# Side-chain replacements in a minibinder for a Shewanella YchJ family protein

Target, the Shewanella YchJ family protein: MMNPNIDPTRPCPCCSLKTYNDCCQPLHLGVKALNPEQLMRSRFSAFYLGLFAYLIDTHHKNYLFDLTQQTLSDGPQPHWLTLDVISSNVIGDQGTVTFQAWFRDNKSNALDAIHEYSNFIKENGRWYYTDGVQKDPVYPKRNALCVCGSSKKFKQCCL

Starting binder: MKLKEILKLDLEEFKEFLKDAEPYENKEVPQSKIGFFSLYDPKKKITYHVFIFGYKEENTLNLLIRVRKISSGKEKSTEYTMYAIKVDKN

This is the structural model for those sequences.
């Protein structure tokens, strides 16, 4: 569901260093992703902004099982922090993206990440997310910048 | 038990649900993430992040349940276990 009050000039939630209107917003409005990384960034921004229909529409139907936008909207809403895209690859109509998506639990405020090697396929000219291999989070070193997006060191912010 | 019901379990119900689950050791198999919920034990100060994944094998829906324990007391730690459970399709 698109929230019409989203400031298009805000920094894009996907951490690309572009504004939303120059990064993920066109994809949320119907522009096709050029590659799996762009799709993955737009999906993180959709989680961040609560655009659950977009998440269902960009997940390949054979990999959705029982997931619906109602399931997503009724579920817990973590406080999403930042996205770190580690690598990506495209061979023909198949692609992969490795990323860490950081969040805090909405009850306990515990810091966690989705660390995933994700698969993508292109069908009828559109990229879709399918599935992925789960990996353990790799936390920043104590003196590195915090994953919350502040300019503070990890040890002085989210450690 | 249906996926919708699993996603609504509280901590004690979840512990009972996992009682008969089989540990799953193959971490290299791709999975479709189809659910997430969290549970908090305030006495032990442990957060459980529970990720639900699906895959088809033969004619059954198989769930993989990844549980991450996050301690927040003086002994901070993070660990996880994965389980395989066969469930009815909803």
């Amino acid at each position: 569901m698109m929230n019409p009050n989203i400031d298009p000039t805000r920094p894009c939630p996907c951490c690309s260093l572009k504004t939303y209107n120059d990064c993920c917003q066109p994809l949320h409005l119907g522009v096709k992703a050029l590659n799996p990384e762009q799709l993955m960034r737009s999906r993180f921004s959709a989680f961040y902004l609560g655009l659950f229909a977009y998440l269902i529409d960009t997940h390949h139907k054979n990999y959705l099982f029982d997931l619906t936008q109602q399931t997503l909207s009724d579920g817990p809403q973590p406080h999403w922090l930042t996205l770190d895209v580690i690598s990506s690859n495209v061979i023909g109509d198949q692609g992969t993206v490795t990323f860490q998506a950081w969040f805090r639990d909405n009850k306990s405020n515990a810091l966690d990440a989705i660390h995933e090697y994700s698969n993508f396929i292109k069908e009828n000219g559109r990229w879709y997310y399918t599935d992925g291999v789960q990996k353990d989070p790799v936390y920043p070193k104590r003196n590195a910048l915090c994953v919350c997006g502040s300019s503070k060191k990890f040890k002085q912010c989210c450690l | 038990m249906k996926l919708k019901e699993i996603l609504k379990l509280d901590l004690e119900e979840f512990k009972e649900f996992l009682k008969d689950a089989e540990p799953y050791e193959n971490k290299e198999v791709p999975q479709s993430k189809i659910g997430f919920f969290s549970l908090y034990d305030p006495k032990k100060k442990i957060t459980y992040h529970v990720f639900i994944f699906g895959y088809k094998e033969e004619n059954t829906l198989n769930l993989l349940i990844r549980v991450r324990k996050i301690s927040s007391g003086k002994e901070k730690s993070t660990e996880y276990t994965m389980y395989a459970i066969k469930v009815d399709k909803n």

All structures and binding outcomes here are computed predictions, not assay measurements.

## I34L

The starting binder is the current lead, and its Ile34 rests against the target's Phe65. In the prediction, I34L looks like neither a better nor a worse binder. Leucine keeps that contact, suggesting that the ring accepts either hydrophobic shape.

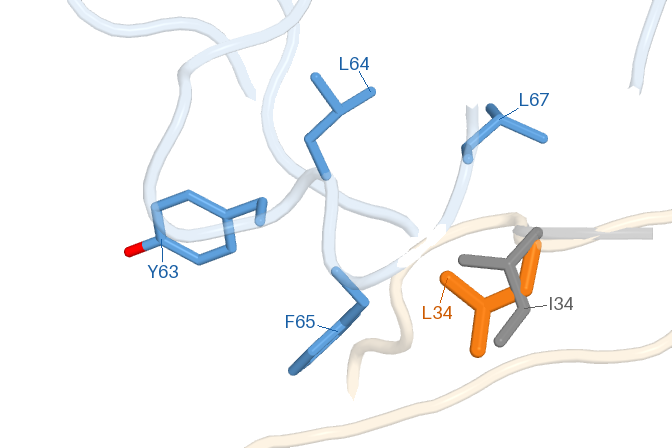
I34L near target Tyr63, Leu64, Phe65 and Leu67, with the old side chain gray, the new one orange and target residues blue. The close-ups each come from a single predicted structure, whose polar contacts are dashed; the text follows the consensus of the predictions, so the two can differ.

## Y55K

Tyr55, on the binder's second strand, only grazes target Phe65. Introduce Y55K and you get no shift in predicted binding. Lysine is equally peripheral, which probably explains why trading a ring for a charge matters so little.

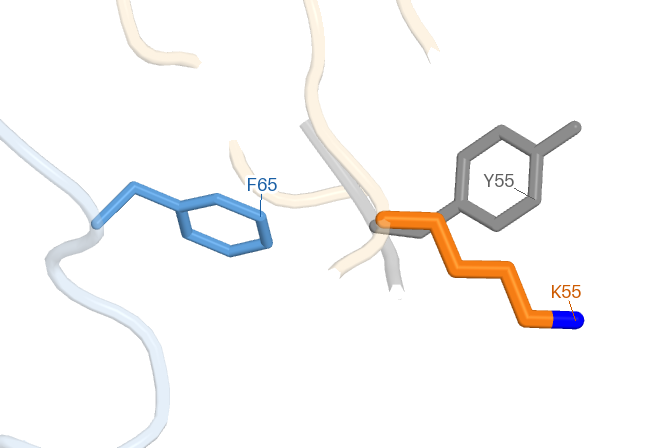
Y55K beside target Phe65.

## E28S+T47I

The binder's loop residue Glu28 brushes target Val133, while Thr47 lies against Asp105 and Ala110 and hydrogen-bonds to Ser108. Carrying E28S+T47I, the binder is predicted to bind worse than the current lead.

Ser28 stays marginal. Ile47 touches Ser108 and Ala110 but has no hydroxyl to bond with, and binder His49 loses its hydrogen bond to target Asp105. Disturbing this polar patch may be the cost, though neither replacement is tried alone.

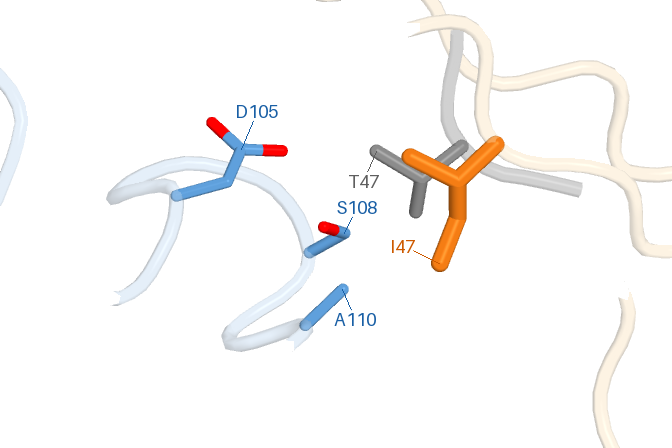
T47I with target Asp105, Ser108 and Ala110.

## G54A+R66K

Binder Gly54 hardly reaches target Phe65. Arg66, on the third strand, contacts target Gln134, hydrogen-bonds to the Lys135 backbone and forms a salt bridge with Asp136. The G54A+R66K variant is expected to keep the current lead's affinity.

Lys66 retains only a faint contact with Gln134. However, Ala54 now meets Phe65, and binder Arg68 gains a hydrogen bond to the target's Ala113 backbone, which may compensate.

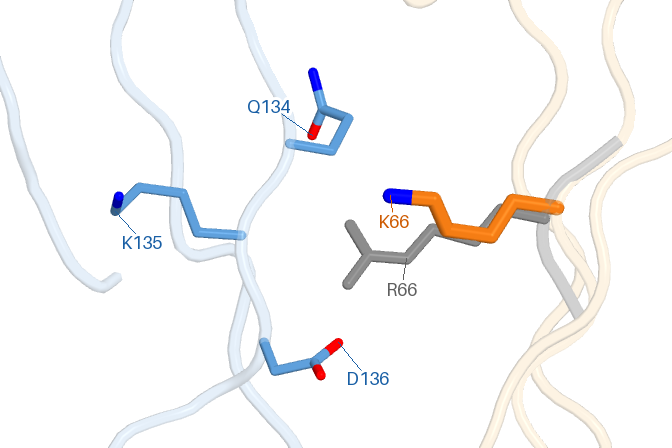
R66K with target Gln134, Lys135 and Asp136.

## H49N+R66T

Binder His49 sits against target Phe103 and hydrogen-bonds to Asp105 and Asp112, while Arg66 engages Gln134 through Asp136. Predicted binding with H49N+R66T worsens.

Asn49 keeps only the Asp112 bond, and Thr66 has no stable contact. Histidine's ring can bridge two carboxylates while leaning on an aromatic neighbor, a job the smaller amide apparently cannot do. Either replacement could contribute to the decline.

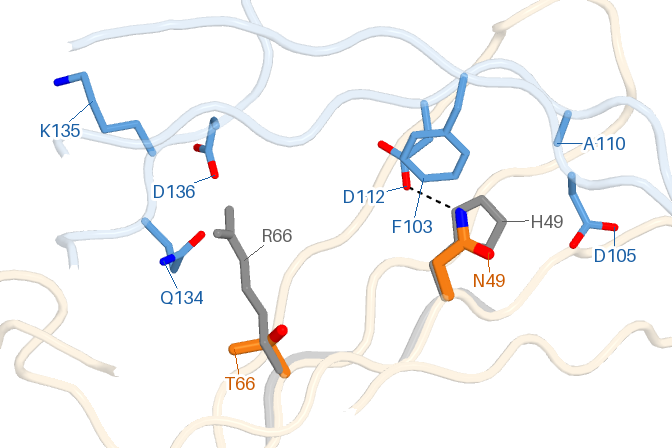
H49N+R66T with target Phe103, Asp105, Asp112 and Gln134 through Asp136.

## S38T+F51Y

Binder Ser38 hydrogen-bonds to target Asp105, and Phe51 skims Phe103, Asp112 and Ile114. Bottom line on S38T+F51Y: poorer predicted binding.

Thr38 keeps its bond, and Tyr51 bonds to Asp112 and contacts Ile114, but binder His49 loses its bond to Asp105. The added bulk may crowd the polar network, so a new hydrogen bond need not be a net gain.

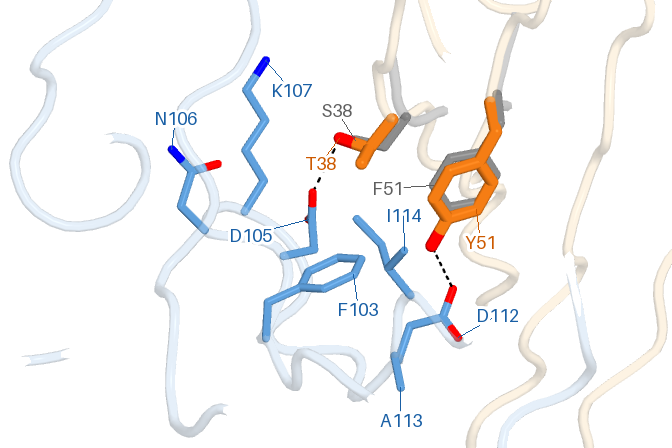
S38T+F51Y with target Phe103, Asp105, Asp112 and Ile114.

## P30R+R68L

The binder's loop residue Pro30 nestles against target Asp131, Gly132 and Val133. Arg68 touches Pro137 and forms a salt bridge with Asp112. In the model, P30R+R68L looks like a worse binder than the current lead.

Arg30 reaches only Asp131, Leu68 touches Asp112 without pairing charges, and binder Ile34, Tyr40 and Ile70 lose contacts too. Proline's rigid ring may help seat the loop, but the two effects cannot be separated.

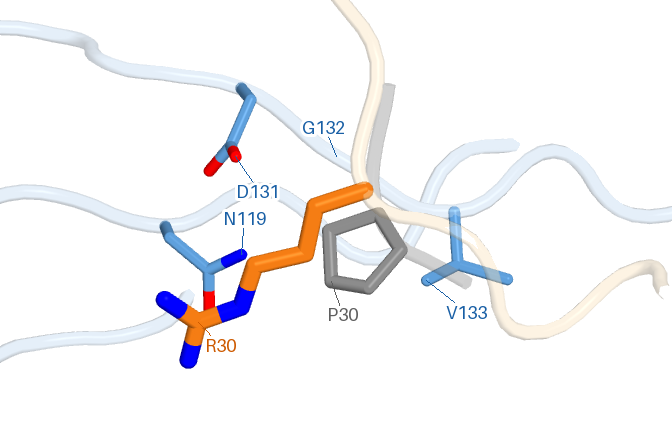
P30R with target Asp131, Gly132 and Val133.

## I34V+R66N

Binder Ile34 contacts target Phe65, and Arg66 engages Gln134 through Asp136. Introduce I34V+R66N and computed binding stays about level.

Valine still reaches Phe65, while Asn66 makes no lasting contact. Binder Arg68 again picks up the target's Ala113 backbone, perhaps cushioning the loss of Arg66.

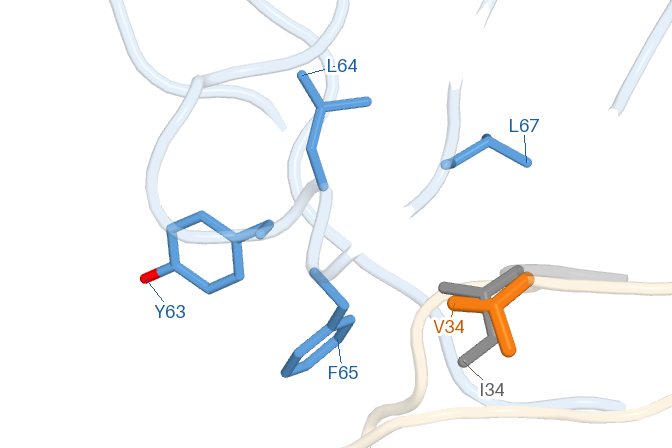
I34V near target Tyr63, Leu64, Phe65 and Leu67.

## F37T+I70P

Binder Phe37 lightly touches target Pro76, and Ile70 lies against Ala110 and Asp112. Carrying F37T+I70P, the binder is predicted to bind like the current lead.

Thr37 stays peripheral and Pro70 keeps only Ala110. Binder His49 loses its Asp105 bond, while Leu3 gains contacts with target Asp66, Leu67 and Thr71. Losing that bond evidently does not always bring a predicted decline.

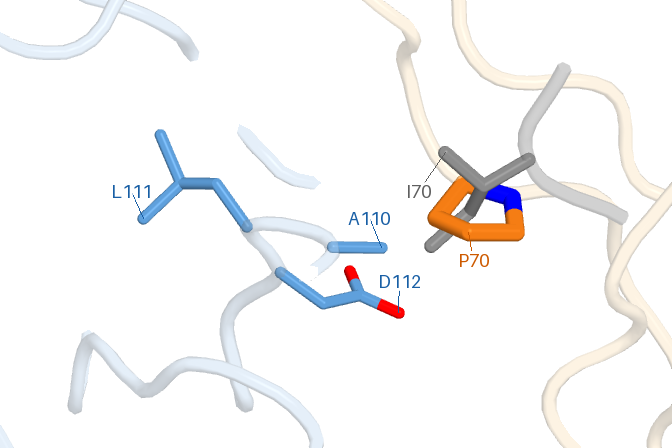
I70P with target Ala110, Leu111 and Asp112.

## T47H

Binder Thr47 contacts target Asp105 and Ala110 and hydrogen-bonds to Ser108. The T47H variant is expected to retain the current lead's affinity.

His47 merely touches Ser108, and binder His49 loses its Phe103 contact and Asp105 bond. New contacts from binder Leu3 and Ile34 to target Leu67 may offset this. The threonine hydroxyl thus seems dispensable, and its loss alone is unlikely to explain E28S+T47I.

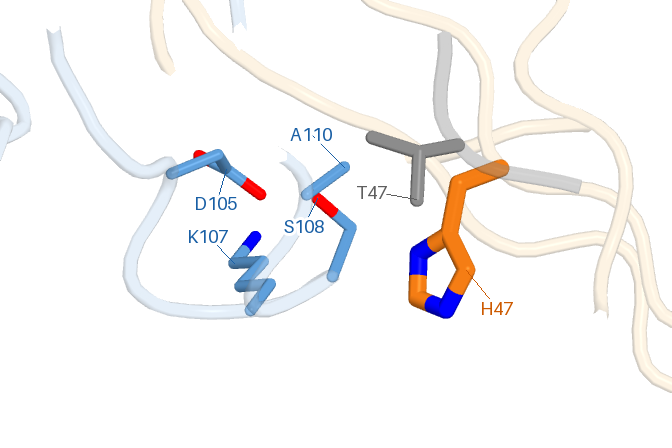
T47H with target Asp105, Ser108 and Ala110.

## R68K+I70Y

Binder Arg68 pairs with target Asp112 and touches Pro137, while its strand neighbor Ile70 contacts Ala110 and Asp112. Modelled binding with R68K+I70Y worsens.

Lys68 keeps the salt bridge but loses Pro137, and Tyr70 hydrogen-bonds to Asp112. Meanwhile, binder Tyr40, Thr47 and His49 each give up some packing. The large tyrosine may displace these neighbors, although the lysine could share responsibility.

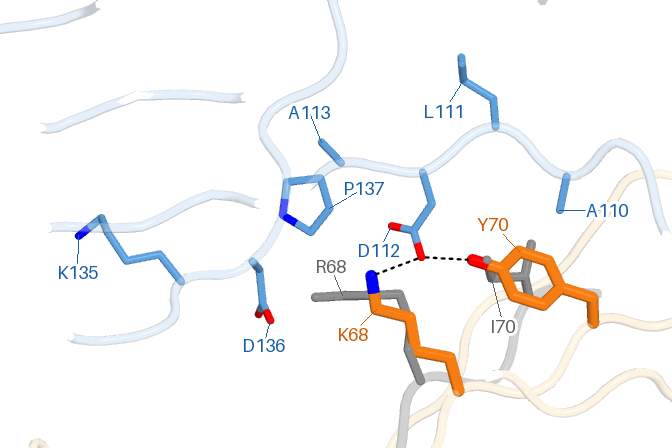
R68K+I70Y with target Ala110, Asp112 and Pro137.

## L3V

Leu3, in the binder's first helix, has no stable target contact in the current lead. Bottom line on L3V: improved predicted binding, and this candidate replaces the starting binder as the current lead.

Val3 makes no stable contact either, so the interface offers no explanation. An indirect effect on the binder's fold is possible.

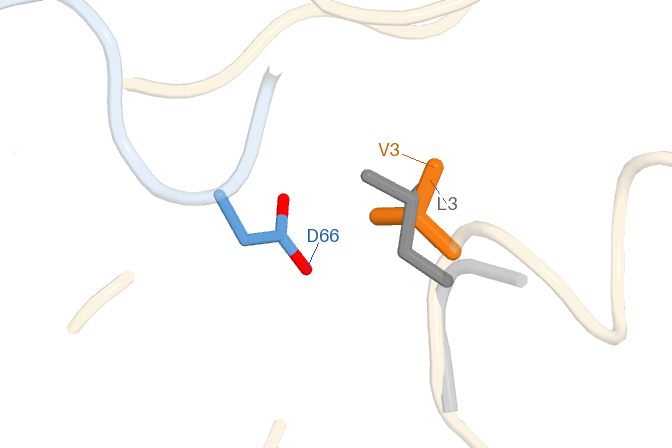
L3V with target Asp66.

## V29Y+R68V

Binder Val29 brushes target Gly132 and Val133, while Arg68 pairs with Asp112 and touches Pro137. Computationally, V29Y+R68V looks like a better binder and becomes the current lead, with Val3 retained.

Tyr29 remains marginal and Val68 scarcely reaches Asp112, but binder Phe51 now settles against target Ile114. Valine favors strands and may leave room for that hydrophobic contact. The salt bridge is apparently unnecessary, though neither replacement is isolated.

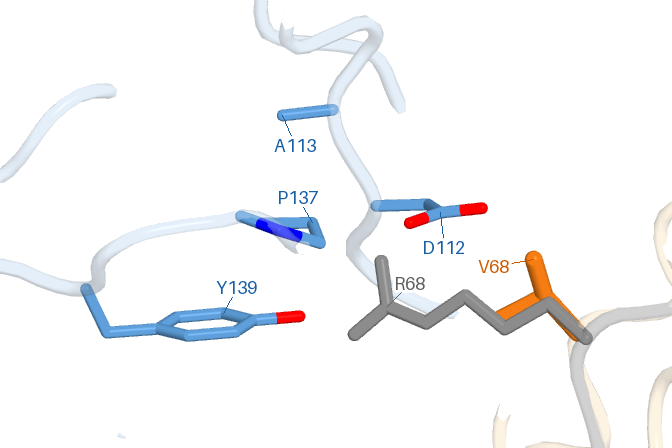
R68V with target Asp112, Ala113, Pro137 and Tyr139.

## R66K+Y80F

In the current lead, binder Arg66 forms a salt bridge with target Asp136, and Tyr80, on the fourth strand, lies against Asp136 and Pro137. Introduce R66K+Y80F and you get a large decline in predicted binding, so both are discarded.

Lys66 only grazes Lys135, and Phe80 loses Pro137, loosening the hold on this target loop. R66K was tolerated alongside G54A, when Arg68 was still present. Arg66 may matter more without that second arginine, or Tyr80's hydroxyl may be important.

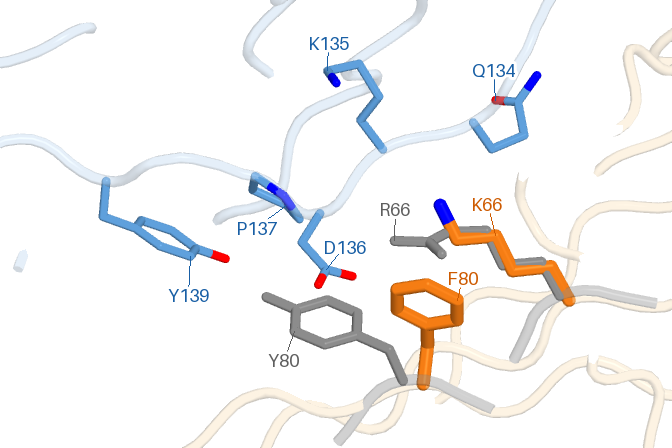
R66K+Y80F with target Lys135, Asp136 and Pro137.

## Y29V+Q31M

Binder Tyr29 skims target Gly132 and Val133, and Gln31, on the first strand, makes a backbone-to-backbone hydrogen bond with Gly132. Carrying Y29V+Q31M, the binder is predicted to bind better, making this candidate the current lead.

Met31 preserves the backbone bond and adds contact with Gln134, and binder Ser32 gains a bond to the target's Thr130 backbone. Methionine's flexible, nonpolar chain plausibly helps by lying along the target strand. The restored Val29 remains peripheral, suggesting that tyrosine was not needed there.

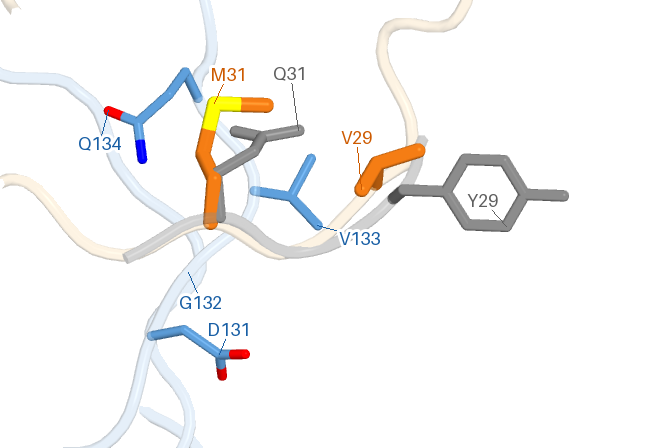
Y29V+Q31M with target Asp131 through Gln134.

## What this target wants from a binder

The best design carries L3V+Q31M+R68V, and its predicted binding is far better than the starting binder's.

Final binder: MKVKEILKLDLEEFKEFLKDAEPYENKEVPMSKIGFFSLYDPKKKITYHVFIFGYKEENTLNLLIRVVKISSGKEKSTEYTMYAIKVDKN

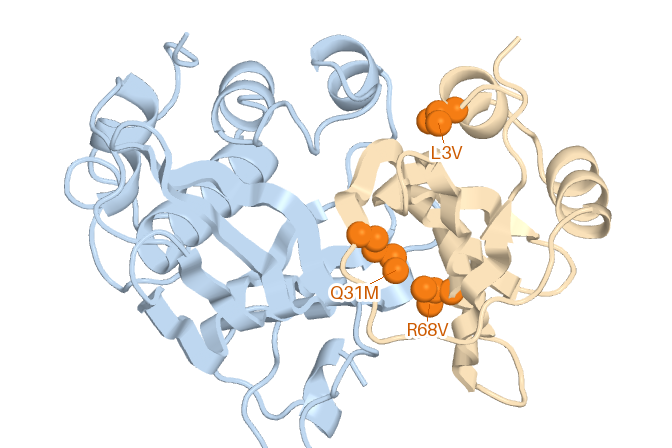
The final complex, with the target pale blue, the binder pale orange and side chains that differ from the start as orange spheres.

Along target Asp131 through Gln134, the predictions favor a close fit from binder Pro30 and Met31, with a backbone bond to Gly132 and Phe53 also against Gln134. Binder Ser32 bonds to the target's Tyr63 and Thr130 backbones. Target Phe65 is met by binder Ile34, Lys56 and Leu61, and isoleucine, leucine or valine all appear acceptable at position 34.

Around target Asp105, Ser108 and Asp112, the predictions favor compact hydrogen-bonding side chains: binder His49, Ser38 and the more replaceable Thr47. Beside them, the preferred arrangement is hydrophobic, with binder Phe51 on target Ile114, Ile70 on Ala110 and a small valine at position 68. At target Asp136 and Pro137, keep binder Arg66 and Tyr80.

The main combination to avoid is R66K+Y80F once Arg68 is gone. The predictions also disfavor the pairs that remove Pro30 or His49, put isoleucine at position 47, or put tyrosine at 51 or 70, although none of these is isolated. Extra hydrogen bonds to Asp112 bring no predicted benefit where they come with lost contacts nearby.